An arginine on a helix of the target, a cyanobacterial sulfurtransferase of the TusA family, sits among hydrophobic side chains, with a loop of mixed charge nearby. The binder is a nanobody, numbered sequentially along its chain. All structures here are models, and every effect on binding comes from computation rather than experiment.

Target sequence: MPNPDLDLRGVPCPLSFVRAKLYLEQVPTGTQTVLWVDLGEPVEQVPHSLRTDGYGVAVTPAVDYGVLTVQKS

Starting nanobody: EVQLQESGGGLVQAGGSLRLSCAASGSISSIALMGWYRQAPGKQREVVAVITSSGSTWYVDSVKGRFTISRDNAKNTVYLQMNSLKPEDTAVYYCNVAKSLSRDEQEWGKGTLVTVSS

Predicted structure:
């Protein structure tokens, strides 16, 4: 069973975005990172906020959560 | 299992400064994230500033340039230097620590009141 690099289910915005941003600042350039976020506000706002910071983000829905594949260029 | 103790709150006039401190004790192996949150009357709790063990920081826009977060990893203590305080900064300030950035393993302090009078 796959695991995310960072599981943010249960973390509301803006905390979900803040934690994602701080995690991604620690990863090497060129890294793909998989995040899990709640549906609703986080699955909409976290990708938006990360794209604004210059990350590439692909969003794939799971049944109960969103999967964000984040590219740090 | 982790205990958080905030201090440094109080009453201050607008334009003044306060420094908040929060010491973490108890069953601590490592702390990935420390931060300050605040809740004004009738409002939802909001994140003010957070800092990682490596020193990376984040601030809400309304406090950038006025507040500075720092941490002492040896003492497991986080600080919030609050300068140029405004009445809208009035809130109960809560310390938060997380062992990891994942959804579990965080603890909250009991809060310290900051009142900024005009």
């Amino acid at each position: 069973m796959p695991n995310p690099d960072l599981d943010l289910r249960g973390v509301p915005c803006p905390l979900s975005f803040v934690r994602a941003k701080l995690y991604l600042e620690q990863v090497p350039t060129g890294t793909q990172t998989v995040l899990w976020v709640d549906l609703g506000e986080p699955v909409e706002q976290v990708p938006h906020s990360l794209r604004t910071d210059g990350y590439g983000v692909a969003v794939t829905p799971a049944v109960d959560y969103g999967v964000l594949t984040v590219q740090k260029s | 299992e982790v205990q958080l103790q905030e201090s440094g709150g109080g009453l201050v006039q607008a334009g003044g400064s306060l420094r908040l401190s929060c010491a973490a004790s108890g069953s601590i192996s490592s702390i990935a994230l420390m931060g300050w949150y605040r809740q004004a009357p009738g409002k939802q709790r909001e994140v003010v500033a957070v800092i990682t063990s490596s020193g990376s920081t984040w601030y809400v826009d309304s406090v950038k340039g006025r507040f500075t977060i720092s941490r002492d990893n040896a003492k497991n203590t986080v600080y919030l230097q609050m300068n140029s305080l405004k009445p809208e900064d009035t809130a109960v300030y809560y310390c938060n620590v997380a062992k990891s950035l994942s959804r579990d393993e965080q603890e909250w302090g009991k809060g310290t009141l900051v009142t900024v009078s005009s």

In the starting model, the nanobody's CDR3 hydrogen-bonds to that arginine, target R19, and reaches the target's loop at D7 and R9. CDR2 lies against the target's V18 and L22, while framework residues Y37 and V47 cover its L15. Each candidate is compared with the parent sequence, the best design up to that point. Mutated residues always belong to the nanobody.

The first candidate, T52->S in CDR2, is predicted to leave binding about the same. Threonine rests against target L22, whereas serine, a methyl group smaller, makes no lasting contact. That contact appears dispensable here, and the parent sequence stays.

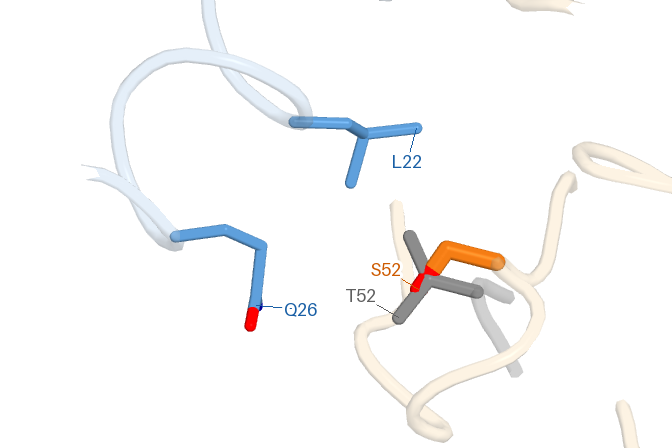
T52->S near target L22 and Q26, with the old side chain in gray, the new one in orange and target residues in blue. Only one of the repeated predictions is pictured each time, with dashes for its possible hydrogen bonds; some don't hold up in repeat predictions, and the text doesn't count them.

T52->L is predicted to weaken binding. Leucine might seem a natural partner for target L22, but the complex can no longer be modelled reliably. The position may lack room for a larger side chain, and threonine remains.

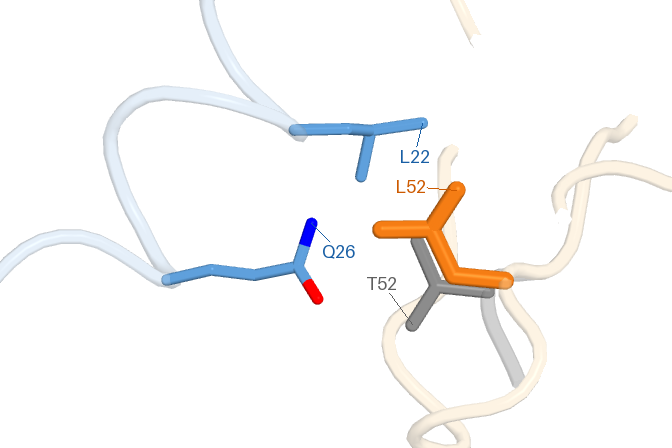
T52->L beside target L22 and Q26.

Combining V50->I and T57->S in CDR2 with L101->P in CDR3 gives a candidate predicted to bind worse. In the parent sequence, V50 and T57 only graze the target helix, while L101 meets target Y23 and hydrogen-bonds to R19 through its backbone. Proline could distort that backbone, but with no dependable model, no single mutation can be blamed. All are discarded.

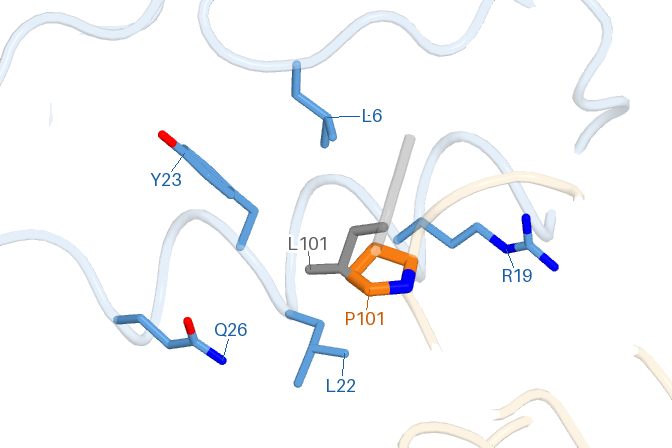
L101->P with target L6, R19, L22, Y23 and Q26.

R103->W in CDR3 is predicted to diminish binding. The arginine forms a backbone-to-backbone hydrogen bond with target D7 and lies along R9 despite their shared charge. Tryptophan removes that repulsion, yet leaves the nanobody's placement uncertain, so arginine stays.

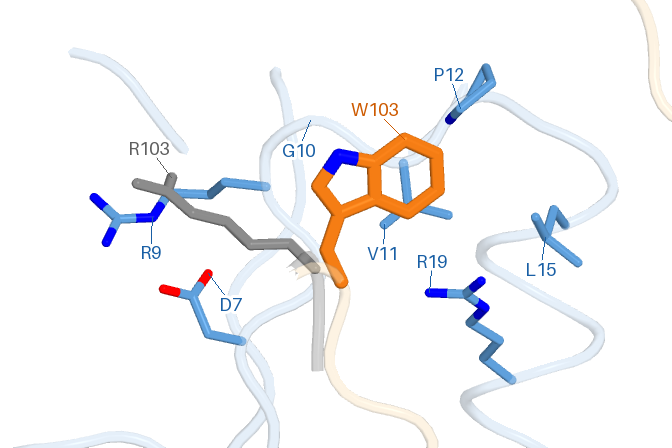
R103->W among target D7, R9, V11, L15 and R19.

Together, S54->P and S56->G in CDR2 and L101->Y in CDR3 are predicted to boost binding. Tyrosine preserves the backbone bond to target R19 and extends leucine's contact with Y23 to L6 and L22, plausibly because its ring covers more hydrophobic surface. P54 brushes target Q26, where serine had no stable partner, and G56 keeps a faint contact with L22 but not E25. Nanobody L33 and W58 also gain contacts, with R19 and L22 respectively. The credit belongs to the set, which becomes the parent sequence.

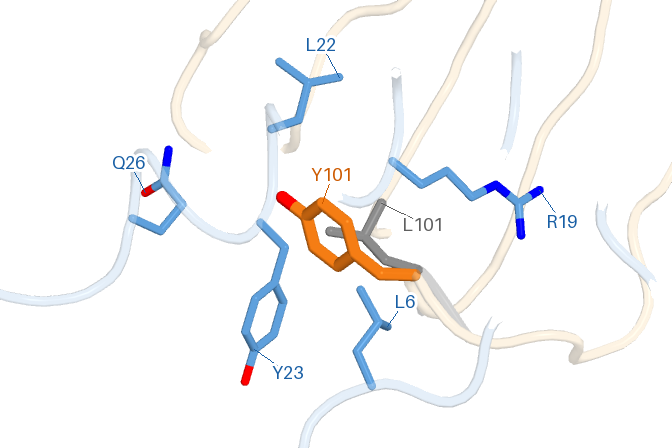
L101->Y with target L6, R19, L22, Y23 and Q26.

Reversing a charge with R103->E has little predicted effect on binding. Glutamate gives up arginine's hydrogen bonds and packing at target D7 and R9, and only skims R19. Relief from repulsion by R9 may compensate, though the contacts alone do not explain the tie. The parent sequence is unchanged.

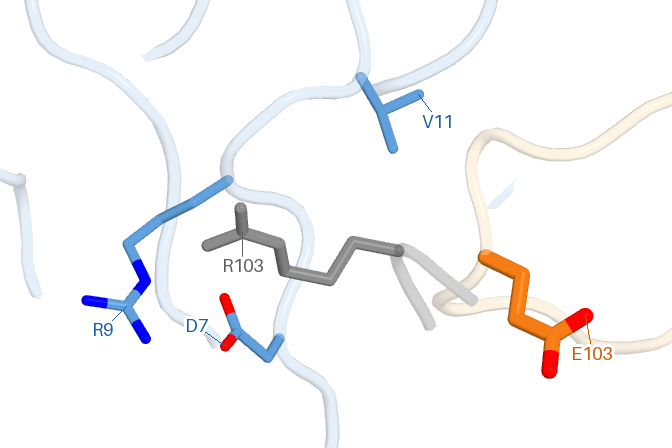
R103->E near target D7, R9 and V11.

N96->W, at the base of CDR3, is predicted to strengthen binding. Asparagine has no consistent contact, but tryptophan reaches target L15 and R19. Its broad ring suits both a leucine and the long hydrocarbon stem of an arginine, and probably fills unused space. W96 is carried forward.

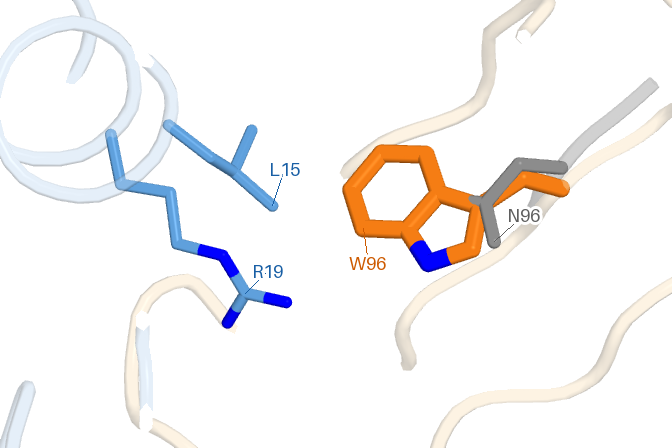
N96->W beside target L15 and R19.

With P54->S and G56->I in CDR2 and A98->V in CDR3, the nanobody is predicted to bind much worse. The original residues lightly touch target Q26, L22 and R19, respectively, and the candidate has no trustworthy placement. Branched side chains may crowd positions 56 and 98, although the effects cannot be separated. None is kept.

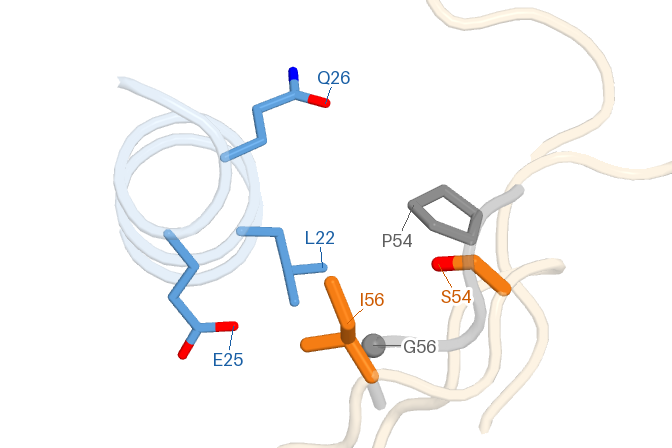
G56->I and P54->S near target L22, E25 and Q26.

R103->W, tried on the current parent sequence, is predicted to weaken binding sharply. By now the arginine forms a salt bridge with target D7 in addition to its backbone bond. Tryptophan cannot supply that charge pairing, again yields no reliable complex, and is dropped.

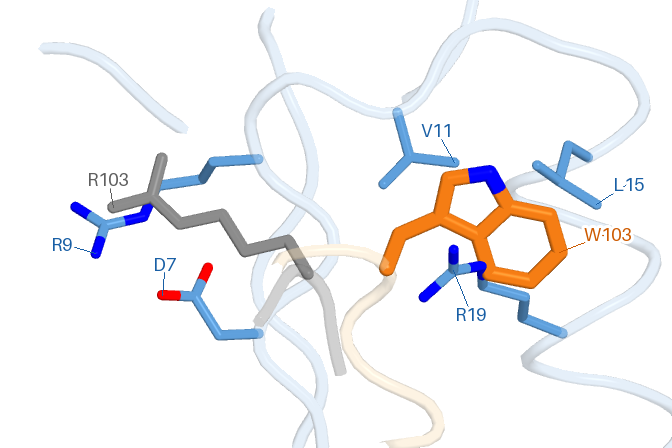
R103->W, laid onto the parent's pose, with target D7, R9, V11, L15 and R19.

The candidate carrying T52->I, G56->Y and A98->T is predicted to diminish binding greatly. T52 and G56 face target L22, and A98 lies at the edge of R19. Every replacement adds bulk, so crowding is a reasonable guess, but the model is too uncertain to locate a clash. The parent sequence stands.

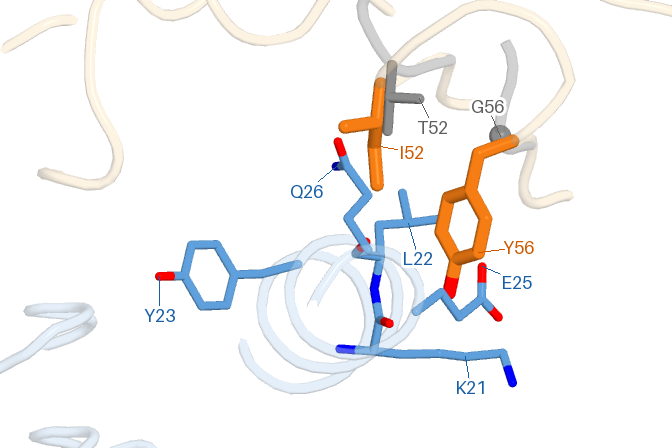
T52->I and G56->Y, laid onto the parent's pose, with target K21, L22, Y23, E25 and Q26.

P54->A and G56->S, joined by S100->K in CDR3, are also predicted to bind far worse. The parent residues make only glancing contacts with target Q26, L22 and R19, and no convincing complex emerges after the change. Lysine would bring a positive charge near R19, while losing proline and glycine could reshape the CDR2 turn. Either might contribute, and the set is rejected.

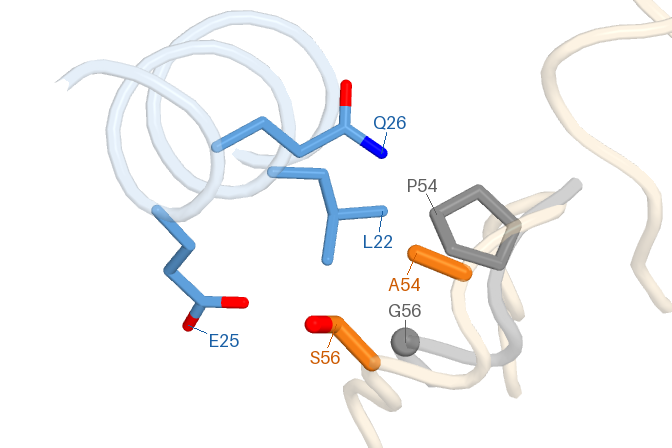
G56->S and P54->A near target L22, E25 and Q26.

On its own, S100->P is predicted to weaken binding severely. Serine has only marginal contact with target R19, but it adjoins Y101 and S102, whose backbones bond to that arginine. The candidate's placement is unresolved, perhaps because proline bends this stretch out of shape. Serine is retained.

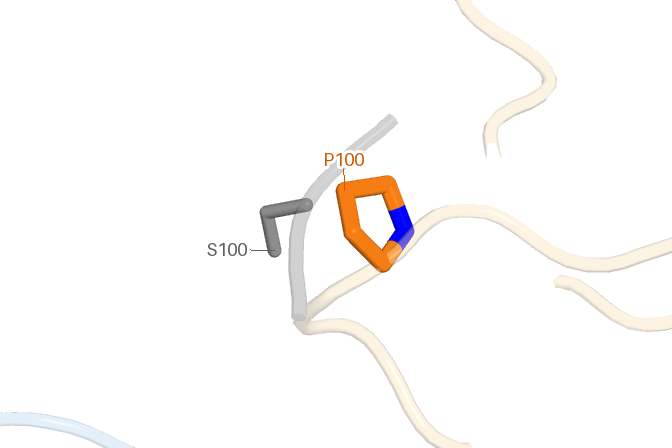
S100->P, with no target residue close enough to be drawn.

D104->G in CDR3 is predicted to boost binding greatly. Neither aspartate nor glycine holds a contact with the target, so contacts do not explain the gain. Glycine may let the loop adopt a more favorable shape, or losing a negative charge may help. This candidate becomes the parent sequence.

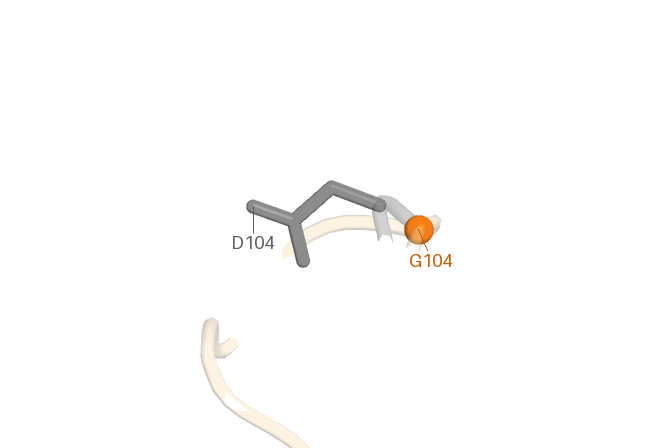
D104->G, with no target residue near enough to be shown.

Pairing V50->I with R103->Y is predicted to diminish binding markedly. V50 now sits against target V18 and L22, whereas isoleucine retains only L22. Tyrosine keeps the backbone bond to D7 and lies along R9, G10 and V11, but forfeits the salt bridge. Nanobody W96 also loses target L15, and Q106 loses its hydrogen bond to R19. New contacts in one spot can evidently come with losses elsewhere, and neither mutation is adopted.

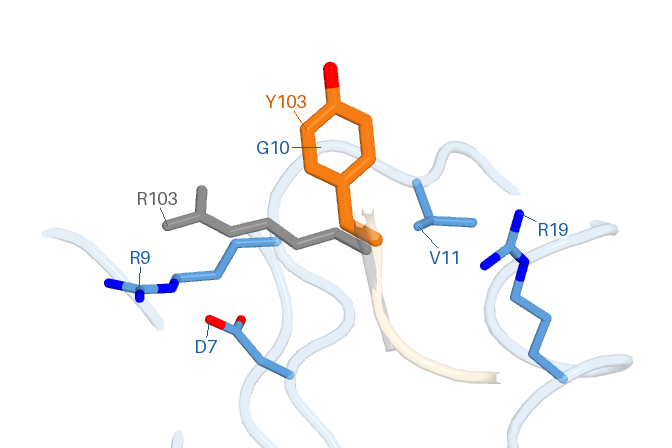
R103->Y with target D7, R9, G10, V11 and R19.

Predicted binding is essentially unchanged by P54->L. Both side chains lean on target Q26, suggesting that this edge of the site accepts either nonpolar shape. Proline stays.

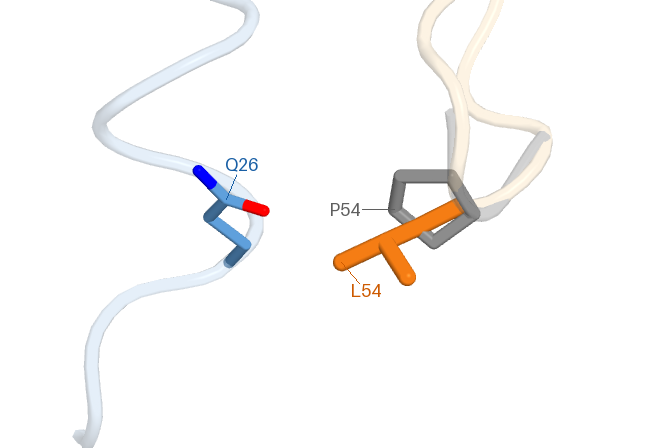
P54->L beside target Q26.

R103->G is predicted to bind much worse. The backbone bond to target D7 survives, but the salt bridge and the packing against D7 and R9 disappear. The backbone bond alone seems insufficient, and glycine may also loosen the loop. Arginine is kept.

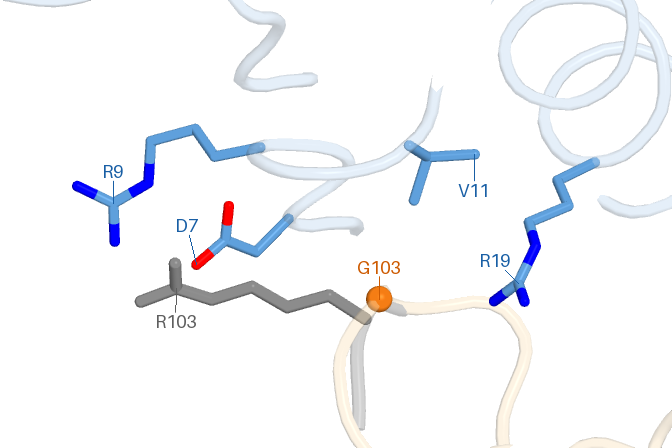
R103->G near target D7, R9, V11 and R19.

T52->S and T57->S together are predicted to strengthen binding. S52 maintains the contact with target L22, and S57 grazes K21 as well as L22. Nanobody L33 gains L22 and V47 gains P14, while W58 releases L22. Smaller side chains may let CDR2 settle differently on the helix. T52->S alone was neutral in an earlier background, and T57->S is never tested alone, so the gain belongs to the pair. Both are kept.

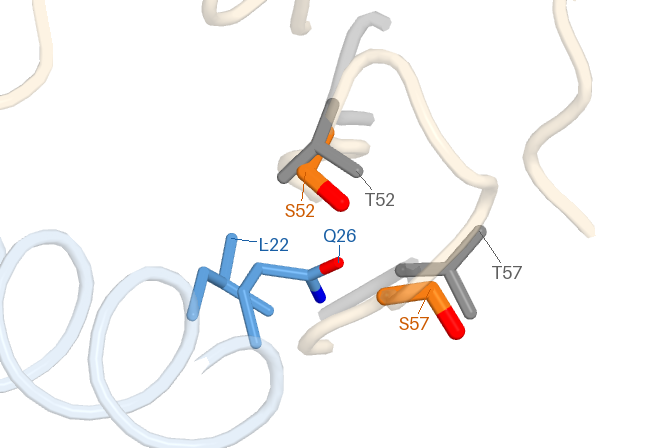
T52->S and T57->S with target L22 and Q26.

This candidate is the best overall and is predicted to bind far better than the start, with a confidently modelled interface. It carries T52->S, S54->P, S56->G, T57->S, N96->W, L101->Y and D104->G.

Final nanobody: EVQLQESGGGLVQAGGSLRLSCAASGSISSIALMGWYRQAPGKQREVVAVISSPGGSWYVDSVKGRFTISRDNAKNTVYLQMNSLKPEDTAVYYCWVAKSYSRGEQEWGKGTLVTVSS

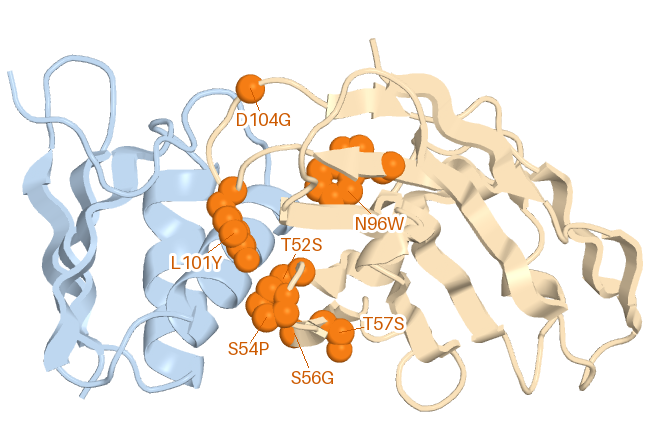
The whole final complex, with the target in pale blue, the nanobody in pale orange and side chains that differ from the start as orange spheres.

For this target, the predictions favor surrounding R19 with hydrogen bonds, from the nanobody's backbone at positions 100 to 102 and from Q106. They favor aromatic side chains alongside: W96 over target L15 and R19, Y101 over L6, L22 and Y23, and W58 over P14, V18 and K21. Nanobody L33, V50 and a small residue at 52 cover target L22, with proline or leucine at 54 facing Q26. Position 103 seems to need a long, charged side chain, since arginine pairs with target D7 and glutamate was tolerated in an earlier parent sequence. Glycine is favored at 104 despite making no direct contact.

The predictions argue against leucine at 52, proline at 100, and tryptophan or glycine at 103. Isoleucine at 50, proline at 101, tyrosine at 103 and larger residues at 56 or 98 also warrant caution, although these appear only in combinations.